# Heavy-chain substitutions in an antibody Fv designed against a DprA winged helix domain-containing protein

The target was a DprA winged helix domain-containing protein from Candidatus Wildermuthbacteria.

Target sequence: MITTVFSLTPSEVQAELMRLLLVLSSEGVQEVPFTQALELLHREVGVPERVLASSQEVSVAALELNRKGLIRYEQGILRIRG

Starting Fv, with each chain numbered sequentially: VH: QVQLVQSGAEVKKPGSSVKVSCKASGGNFSYLRISWVRQAPGQGLEWMGWIKLRYGTTNYAQKFQGRVIITADESSNTAYMELNSLKSEDTAVYYCAKYEYFVNSSSSSSPFSVIDIWGQGTMVTVSS VL: DIVLTQTPLSLPVSLGDQASISCRSSQSLVDSNGNTYLHWYLQKPGQSPKLLIYKVSNRLSGVPDRFSGSGSGTDFTLKISRVEAEDLGVYFCSQTTSSGRLTFGAGTKLELK

Structure prediction before any mutation:
């Protein structure tokens, strides 16, 4: 019997990434390198025994948020569209 | 722009418990990490522990392990600190404080965090 | 646990004086990546602590340039080039471990002679 805990759907990964970027934006941080966003997402949202989402899953989420016009994701930099 | 608003002052008897609240407001705060720090009258600052609001992960200072319980209600962006078996030496102002995040322009660098925003403090007086 | 020792505990000054506050750590504060997470706070009477300087020498936005931090390893210094009345209060150094645990120095009270 295998139980998956903290497994996120693609839309949940998008929501987690968007929440992180909004927190950073509220602190005046408007541009975030993808690798640092990934590290913060893991460190501040994840639990010790689990990876919240893979680099690839977060990258897909960033691309989807960009397509939706909610963020700009260019050359490895994430920015909340203002 | 984030504000931390704490519950009001309390007077408690020895042996009882106190639970102090800390509500974060302004913007989207589900990702907050909150520390609790206390200060006895005329004394220095003493770290008690932190919580990540999203999933409730905690880390406690050794001195308070077993007496402190830090919890969070993600839906209301509120953290709580409960201190049990109160003694007169627990008389102090209790602060919640939030970690601020700093990113670097270089993609190869690691981001860091530091406490910058503090609640107004909650005086807890323990007297017989 | 890491111990931060501040000296002096009380620093009487006249307005316009230079002030210097020391913080010594029981262990090196340099992490495995070469970063040093030593910070300085000011607590004015009746107020919550306020961050002044992070990572040894970085002034927070809005902090006057008369405040400067320096040091490495285990020895750190906060200097105020010309003390103003608004600078009076208790100064704390603080450090953060890799797990996010904090410690504070005992504080240095900057007060008028």
């Amino acid at each position: 019997m295998i139980t998956t805990v903290f497994s996120l759907t693609p839309s949940e990964v998008q929501a987690e990434l968007m929440r992180l970027l909004l927190v950073l934006s509220s602190e005046g941080v408007q541009e975030v390198p993808f690798t640092q966003a990934l590290e913060l997402l893991h460190r501040e949202v994840g639990v010790p025994e689990r990876v919240l989402a893979s680099s690839q899953e977060v990258s897909v989420a960033a691309l989807e948020l960009n397509r939706k016009g909610l963020i700009r994701y260019e050359q490895g930099i994430l920015r909340i569209r203002g | 722009q984030v504000q931390l608003v704490q519950s009001g002052a309390e007077v408690k008897k020895p042996g009882s418990s106190v639970k102090v609240s800390c509500k974060a407001s302004g913007g989207n705060f589900s990702y907050l990490r909150i520390s609790w720090v206390r200060q006895a009258p005329g004394q220095g600052l003493e770290w008690m522990g932190w919580i990540k609001l999203r999933y409730g992960t905690t880390n406690y200072a050794q001195k308070f392990q077993g007496r402190v319980i830090i919890t969070a209600d993600e839906s209301s962006n509120t953290a709580y600190m409960e201190l049990n078996s109160l003694k007169s030496e627990d008389t102090a102002v209790y602060y919640c404080a939030k970690y601020e995040y700093f990113v670097n322009s270089s993609s190869s660098s690691s981001p860091f965090s530091v406490i910058d925003i503090w609640g107004q403090g909650t005086m807890v007086t323990v007297s017989s | 646990d890491i111990v931060l020792t501040q000296t002096p505990l009380s620093l009487p000054v006249s307005l316009g004086d230079q002030a210097s506050i020391s913080c010594r750590s029981s262990q090196s504060l340099v992490d495995s990546n070469g970063n040093t997470y030593l910070h300085w706070y000011l607590q004015k009477p009746g107020q919550s602590p306020k961050l002044l300087i992070y990572k040894v020498s970085n002034r927070l936005s809005g902090v006057p340039d008369r405040f400067s931090g320096s040091g490495s390893g285990t020895d750190f210094t906060l200097k105020i080039s010309r003390v103003e009345a608004e600078d009076l209060g208790v100064y704390f150094c603080s450090q953060t471990t890799s797990s996010g645990r904090l410690t504070f120095g005992a504080g240095t009270k900057l007060e008028l002679k």

All structures and outcomes described here were predicted rather than measured, and real binding may differ.

1. For heavy Y101K, the predicted binding verdict was unfavorable. In the parent sequence, this CDR-H3 tyrosine lay against target Val23, Leu24 and Glu44, hydrogen bonding to Glu44 and, through its backbone, to Glu27. The mutant could not be placed reliably on the target, suggesting that positive charge alone could not replace the ring, despite the nearby glutamates.

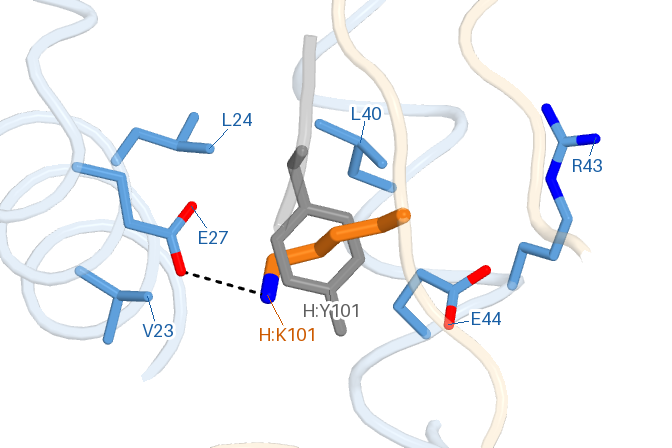
Heavy Y101K is shown near target Val23, Leu24, Glu27 and Glu44, with the old side chain gray, the new one orange and target residues blue. Each close-up shows one of several predicted models, with close polar atoms joined by dashes; only those that persist from model to model count as bonds in the text.

2. In this binder, heavy N104W was predicted to leave binding about the same. This CDR-H3 position kept its backbone hydrogen bond to target Gln36, and the indole added packing there. Elsewhere, heavy Leu32 and Glu74 gained contacts while heavy Tyr31 lost its hold on target Glu16, so gains and losses may have balanced. The change was not retained.

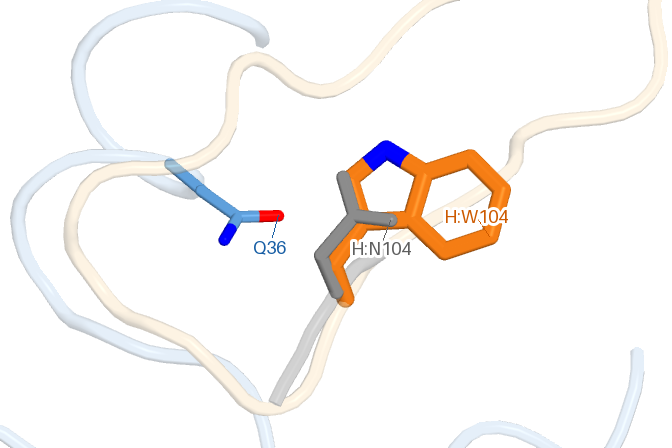
Heavy N104W is shown beside target Gln36.

3. Next came heavy N28W/N104R/S113F, for which predicted binding worsened. Asn28 in CDR-H1 had rested on target Leu22, while in CDR-H3 Asn104 had bonded to target Gln36 and Ser113 had grazed target Arg43. All three replacements were bulkier, but without a dependable model of the complex, none could be singled out.

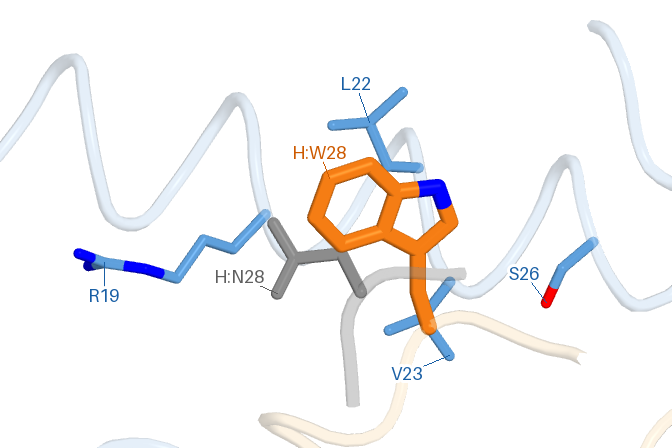
Heavy N28W is shown with target Arg19, Leu22, Val23 and Ser26.

4. The computed verdict on heavy S30D was favorable. The CDR-H1 serine had scarcely reached target Arg19, whereas aspartate lay against this helical residue and formed a salt bridge. Heavy Glu74 also gained a bridge to it, so charge complementarity probably contributed. This mutant became the parent sequence.

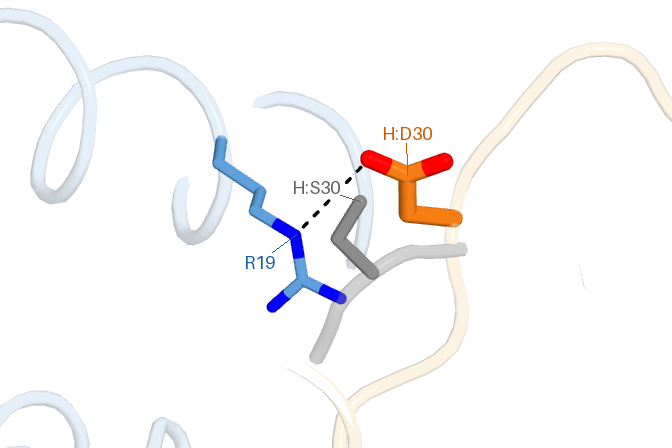
Heavy S30D is shown beside target Arg19.

5. In the new parent sequence, heavy Y55R/Y101N/P111L was predicted to reduce binding sharply. Tyr55 in CDR-H2 had hydrogen bonded to target Glu16. In CDR-H3, Tyr101 had covered target Val23 and Leu24, and Pro111 had fitted against target Gln36, Glu39 and Leu40. No reliable arrangement emerged, perhaps because removing three rings sacrificed both packing surface and loop rigidity.

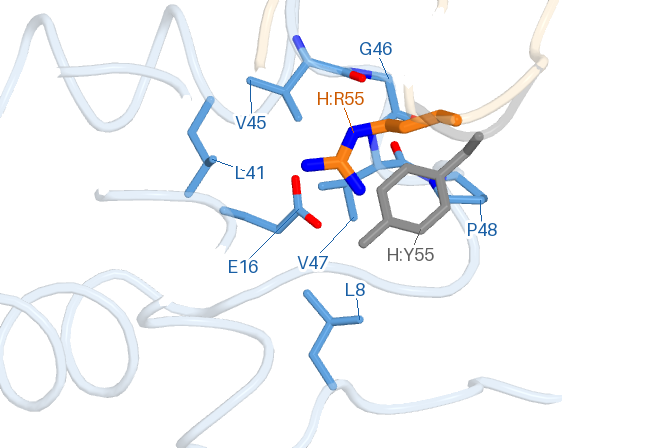
Heavy Y55R, overlaid on the earlier design's pose, is shown with target Glu16, Val45, Gly46 and Val47.

6. With heavy Y101F, modelled binding worsened. Phenylalanine preserved the tyrosine's packing and its backbone bond to target Glu27, and also reached target Leu40. Heavy Arg33, however, lost its hydrogen bond to the backbone of target Arg43. These small differences did not clearly explain the decline.

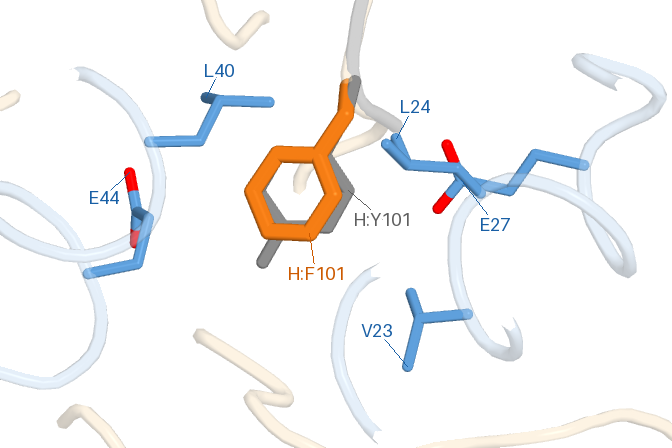
Heavy Y101F is shown among target Val23, Leu24, Glu27, Leu40 and Glu44.

7. For heavy R33K/Y99K/S107T, the predicted verdict was strongly unfavorable. Arg33 in CDR-H1 had engaged both target Glu44 and the backbone of target Arg43. In CDR-H3, Tyr99 had brushed target Glu27, and the Ser107 backbone had bonded to target Thr35. Lysine may have been unable to reproduce arginine's branched bonding, although the mutant's placement was uncertain and the changes were not separated.

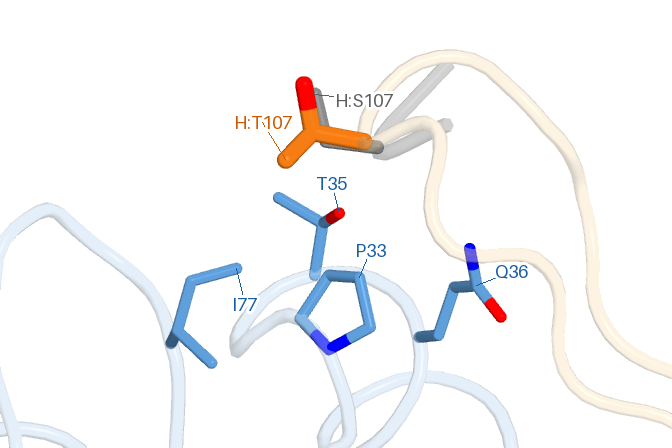
Heavy S107T is shown with target Pro33, Thr35 and Gln36.

8. In this binder, heavy R33H/K52E/S105F was expected to weaken binding greatly. Heavy Arg33 and Lys52, the latter in CDR-H2, had both contacted target Glu44 and the Arg43 backbone, whereas Ser105 in CDR-H3 had only skirted target Pro33. The complex could not be modelled with confidence. Removing two positive charges and adding a negative one near a glutamate plausibly contributed.

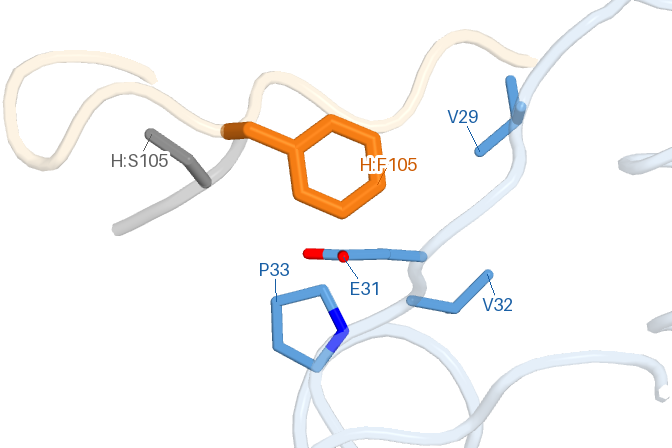
Heavy S105F, overlaid on the earlier design's pose, is shown with target Val29, Glu31, Val32 and Pro33.

9. The next mutant carried heavy N104D/S107G/S113I, and its predicted binding worsened. Within CDR-H3, Asp104 kept the backbone bond to target Gln36, but Gly107 lost the one to target Thr35, possibly through greater flexibility. Ile113 lacked the hydroxyl that in this parent sequence bonded to target Glu44. The salt bridge from heavy Asp30 to target Arg19 also disappeared.

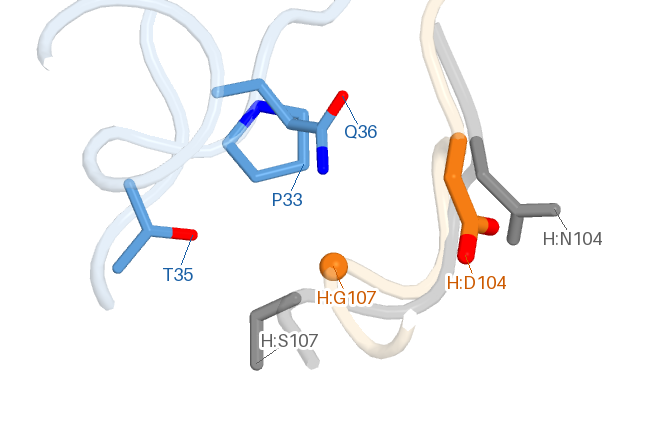
Heavy N104D/S107G is shown with target Pro33, Thr35 and Gln36.

10. The computed verdict on heavy R33Y/V103Y/S113N was strongly unfavorable. Val103 in CDR-H3 had nestled among target Leu24, Val29, Val32 and Gln36, while heavy Arg33 and Ser113 had made polar contacts with target Glu44. Tyrosine may have crowded the valine's site, and it could not supply arginine's charge, but there was no trustworthy structure to support either explanation.

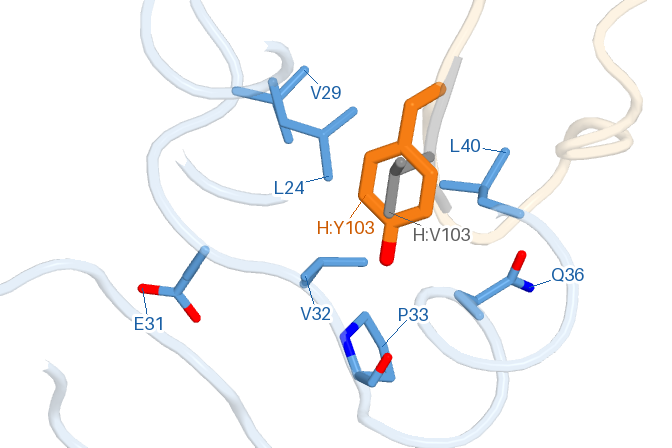
Heavy V103Y is shown among target Leu24, Val29, Val32 and Gln36.

11. In this binder, heavy L32H/K52S/E100Q was predicted to reduce binding substantially. His32 in CDR-H1 stayed on target Val23 but exchanged packing against Glu44 for a hydrogen bond to Glu27. Heavy Ser52, much shorter than lysine, lost the contacts with target Arg43 and Glu44. Gln100 in CDR-H3 removed a negative charge near target Glu27, but any benefit was apparently outweighed.

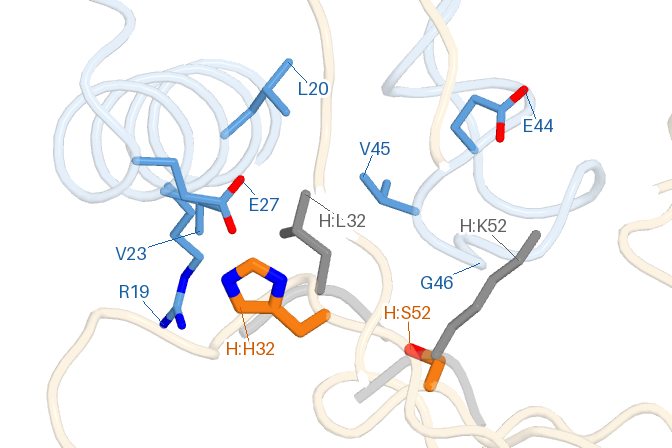
Heavy L32H/K52S is shown with target Val23, Glu27, Glu44, Val45 and Gly46.

12. With heavy Y31F/Y101R/N104S, predicted binding improved. In CDR-H1, Phe31 replaced a backbone bond to target Arg19 with packing against Arg19, Leu20 and Glu44. Heavy Arg101 lay along target Val23 and Leu40 and formed salt bridges to both Glu27 and Glu44, which tyrosine could not do. Heavy Ser104 kept the backbone bond to target Gln36. The double bridge may have offset the salt bridges lost by heavy Asp30 and Arg33, although its contribution was not isolated. All three changes were carried forward.

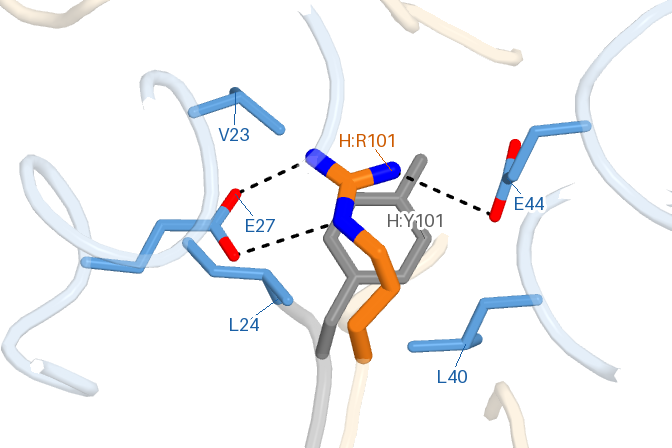
Heavy Y101R is shown among target Val23, Leu24, Glu27, Leu40 and Glu44.

13. For heavy F112L, the predicted verdict was neutral. The CDR-H3 phenylalanine had made only marginal contact with target Arg43. Leucine gained a backbone hydrogen bond to that residue, while heavy Ser107 lost its packing against target Pro33. Neither side chain at heavy position 112 appeared to contribute much directly, and the parent sequence was kept.

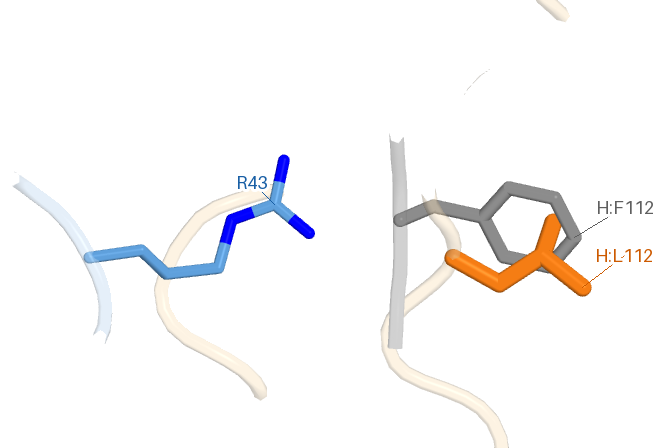
Heavy F112L is shown beside target Arg43.

14. In this binder, heavy D30Y/R101K/F112M was expected to reduce binding sharply. Tyr30 contacted target Val23 instead of Arg19, and Met112 made no lasting contact. Lys101 retained the bridge to target Glu27 but lost that to Glu44, along with the packing on Val23 and Leu40. As with Y101K, lysine seemed a poor substitute for a side chain with a broad, flat group, although the other changes may have shared responsibility.

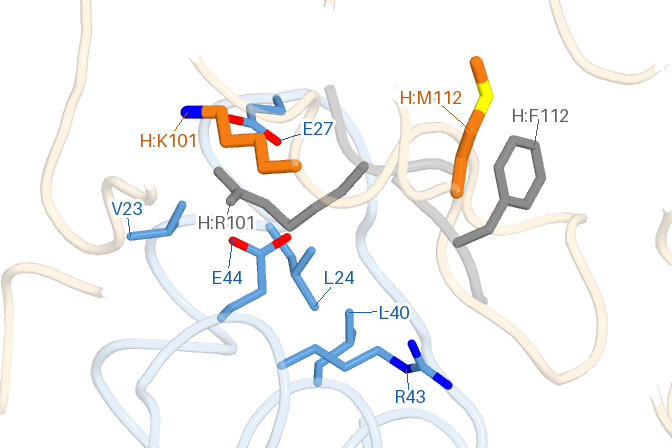
Heavy R101K/F112M is shown with target Val23, Glu27, Leu40, Arg43 and Glu44.

15. Next came heavy F29T/E100I/V114T, for which predicted binding improved. Heavy Glu100 had made no stable contact, whereas isoleucine lay against target Glu27. Positions 29 in CDR-H1 and 114 in CDR-H3 had no persistent target contact before or after. Heavy Arg101 gained packing on target Leu24 and a backbone bond to Glu27, and heavy Arg54 bridged to target Glu16, although heavy Arg33 and Tyr55 lost hydrogen bonds. Replacing an acid near Glu27 with a nonpolar group may have helped, but indirect effects of the threonines could not be excluded. All three changes were retained.

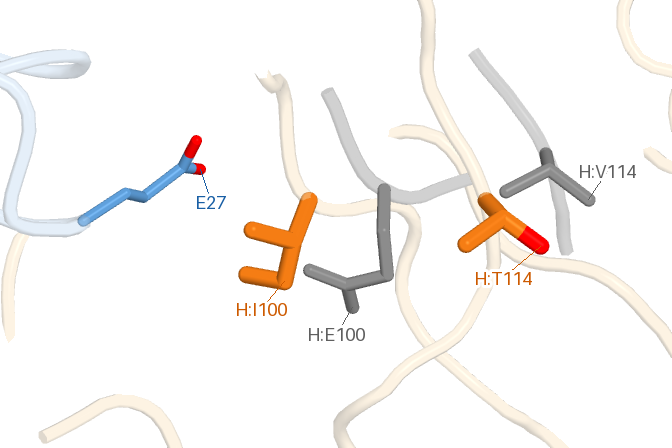
Heavy E100I/V114T is shown with target Glu27.

The best design carried heavy F29T/S30D/Y31F/E100I/Y101R/N104S/V114T and an unchanged light chain. Its interface was modelled with confidence, and its predicted binding was far better than that of the starting Fv.

Final sequence: VH: QVQLVQSGAEVKKPGSSVKVSCKASGGNTDFLRISWVRQAPGQGLEWMGWIKLRYGTTNYAQKFQGRVIITADESSNTAYMELNSLKSEDTAVYYCAKYIRFVSSSSSSSPFSTIDIWGQGTMVTVSS VL: DIVLTQTPLSLPVSLGDQASISCRSSQSLVDSNGNTYLHWYLQKPGQSPKLLIYKVSNRLSGVPDRFSGSGSGTDFTLKISRVEAEDLGVYFCSQTTSSGRLTFGAGTKLELK

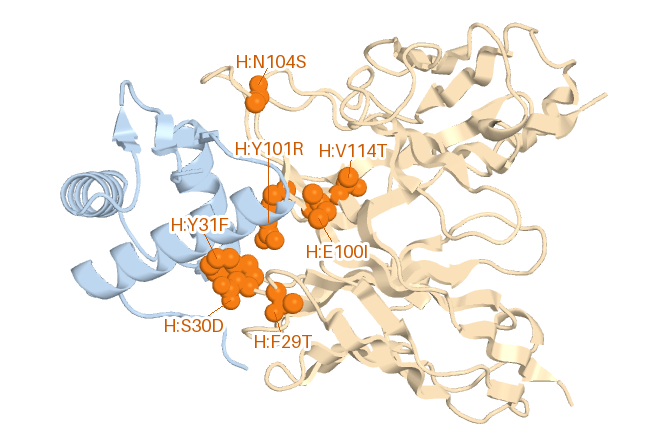
The whole final complex is shown with the target pale blue, the binder pale orange and the side chains that differ from the start as orange spheres.

Taken together, the predictions favored a heavy-chain interface that paired the target's helical glutamates with positive charges while covering the nonpolar residues between them. Heavy Arg101 did both, spanning target Glu27 and Glu44 over Val23, Leu24 and Leu40. Heavy Lys98 and Arg54 paired with target Glu27 and Glu16, respectively, and heavy Lys52 reached the backbone of target Arg43. Further packing came from aromatic rings at heavy positions 31 and 55, isoleucine at 100, a compact valine at 103 and proline at 111. Aspartate was preferred to serine at heavy position 30, beside target Arg19, although its salt bridge did not persist. Heavy Ser104, Ser106 and Ser109 held target Gln36 through their backbones, suggesting that loop shape mattered there more than side-chain identity.

The predictions disfavored lysine or phenylalanine in place of tyrosine at heavy position 101. On the weaker evidence of combined changes, they also argued against replacing heavy Arg33, Lys52, Pro111 or Ser113, enlarging heavy Val103, or introducing glycine at heavy position 107.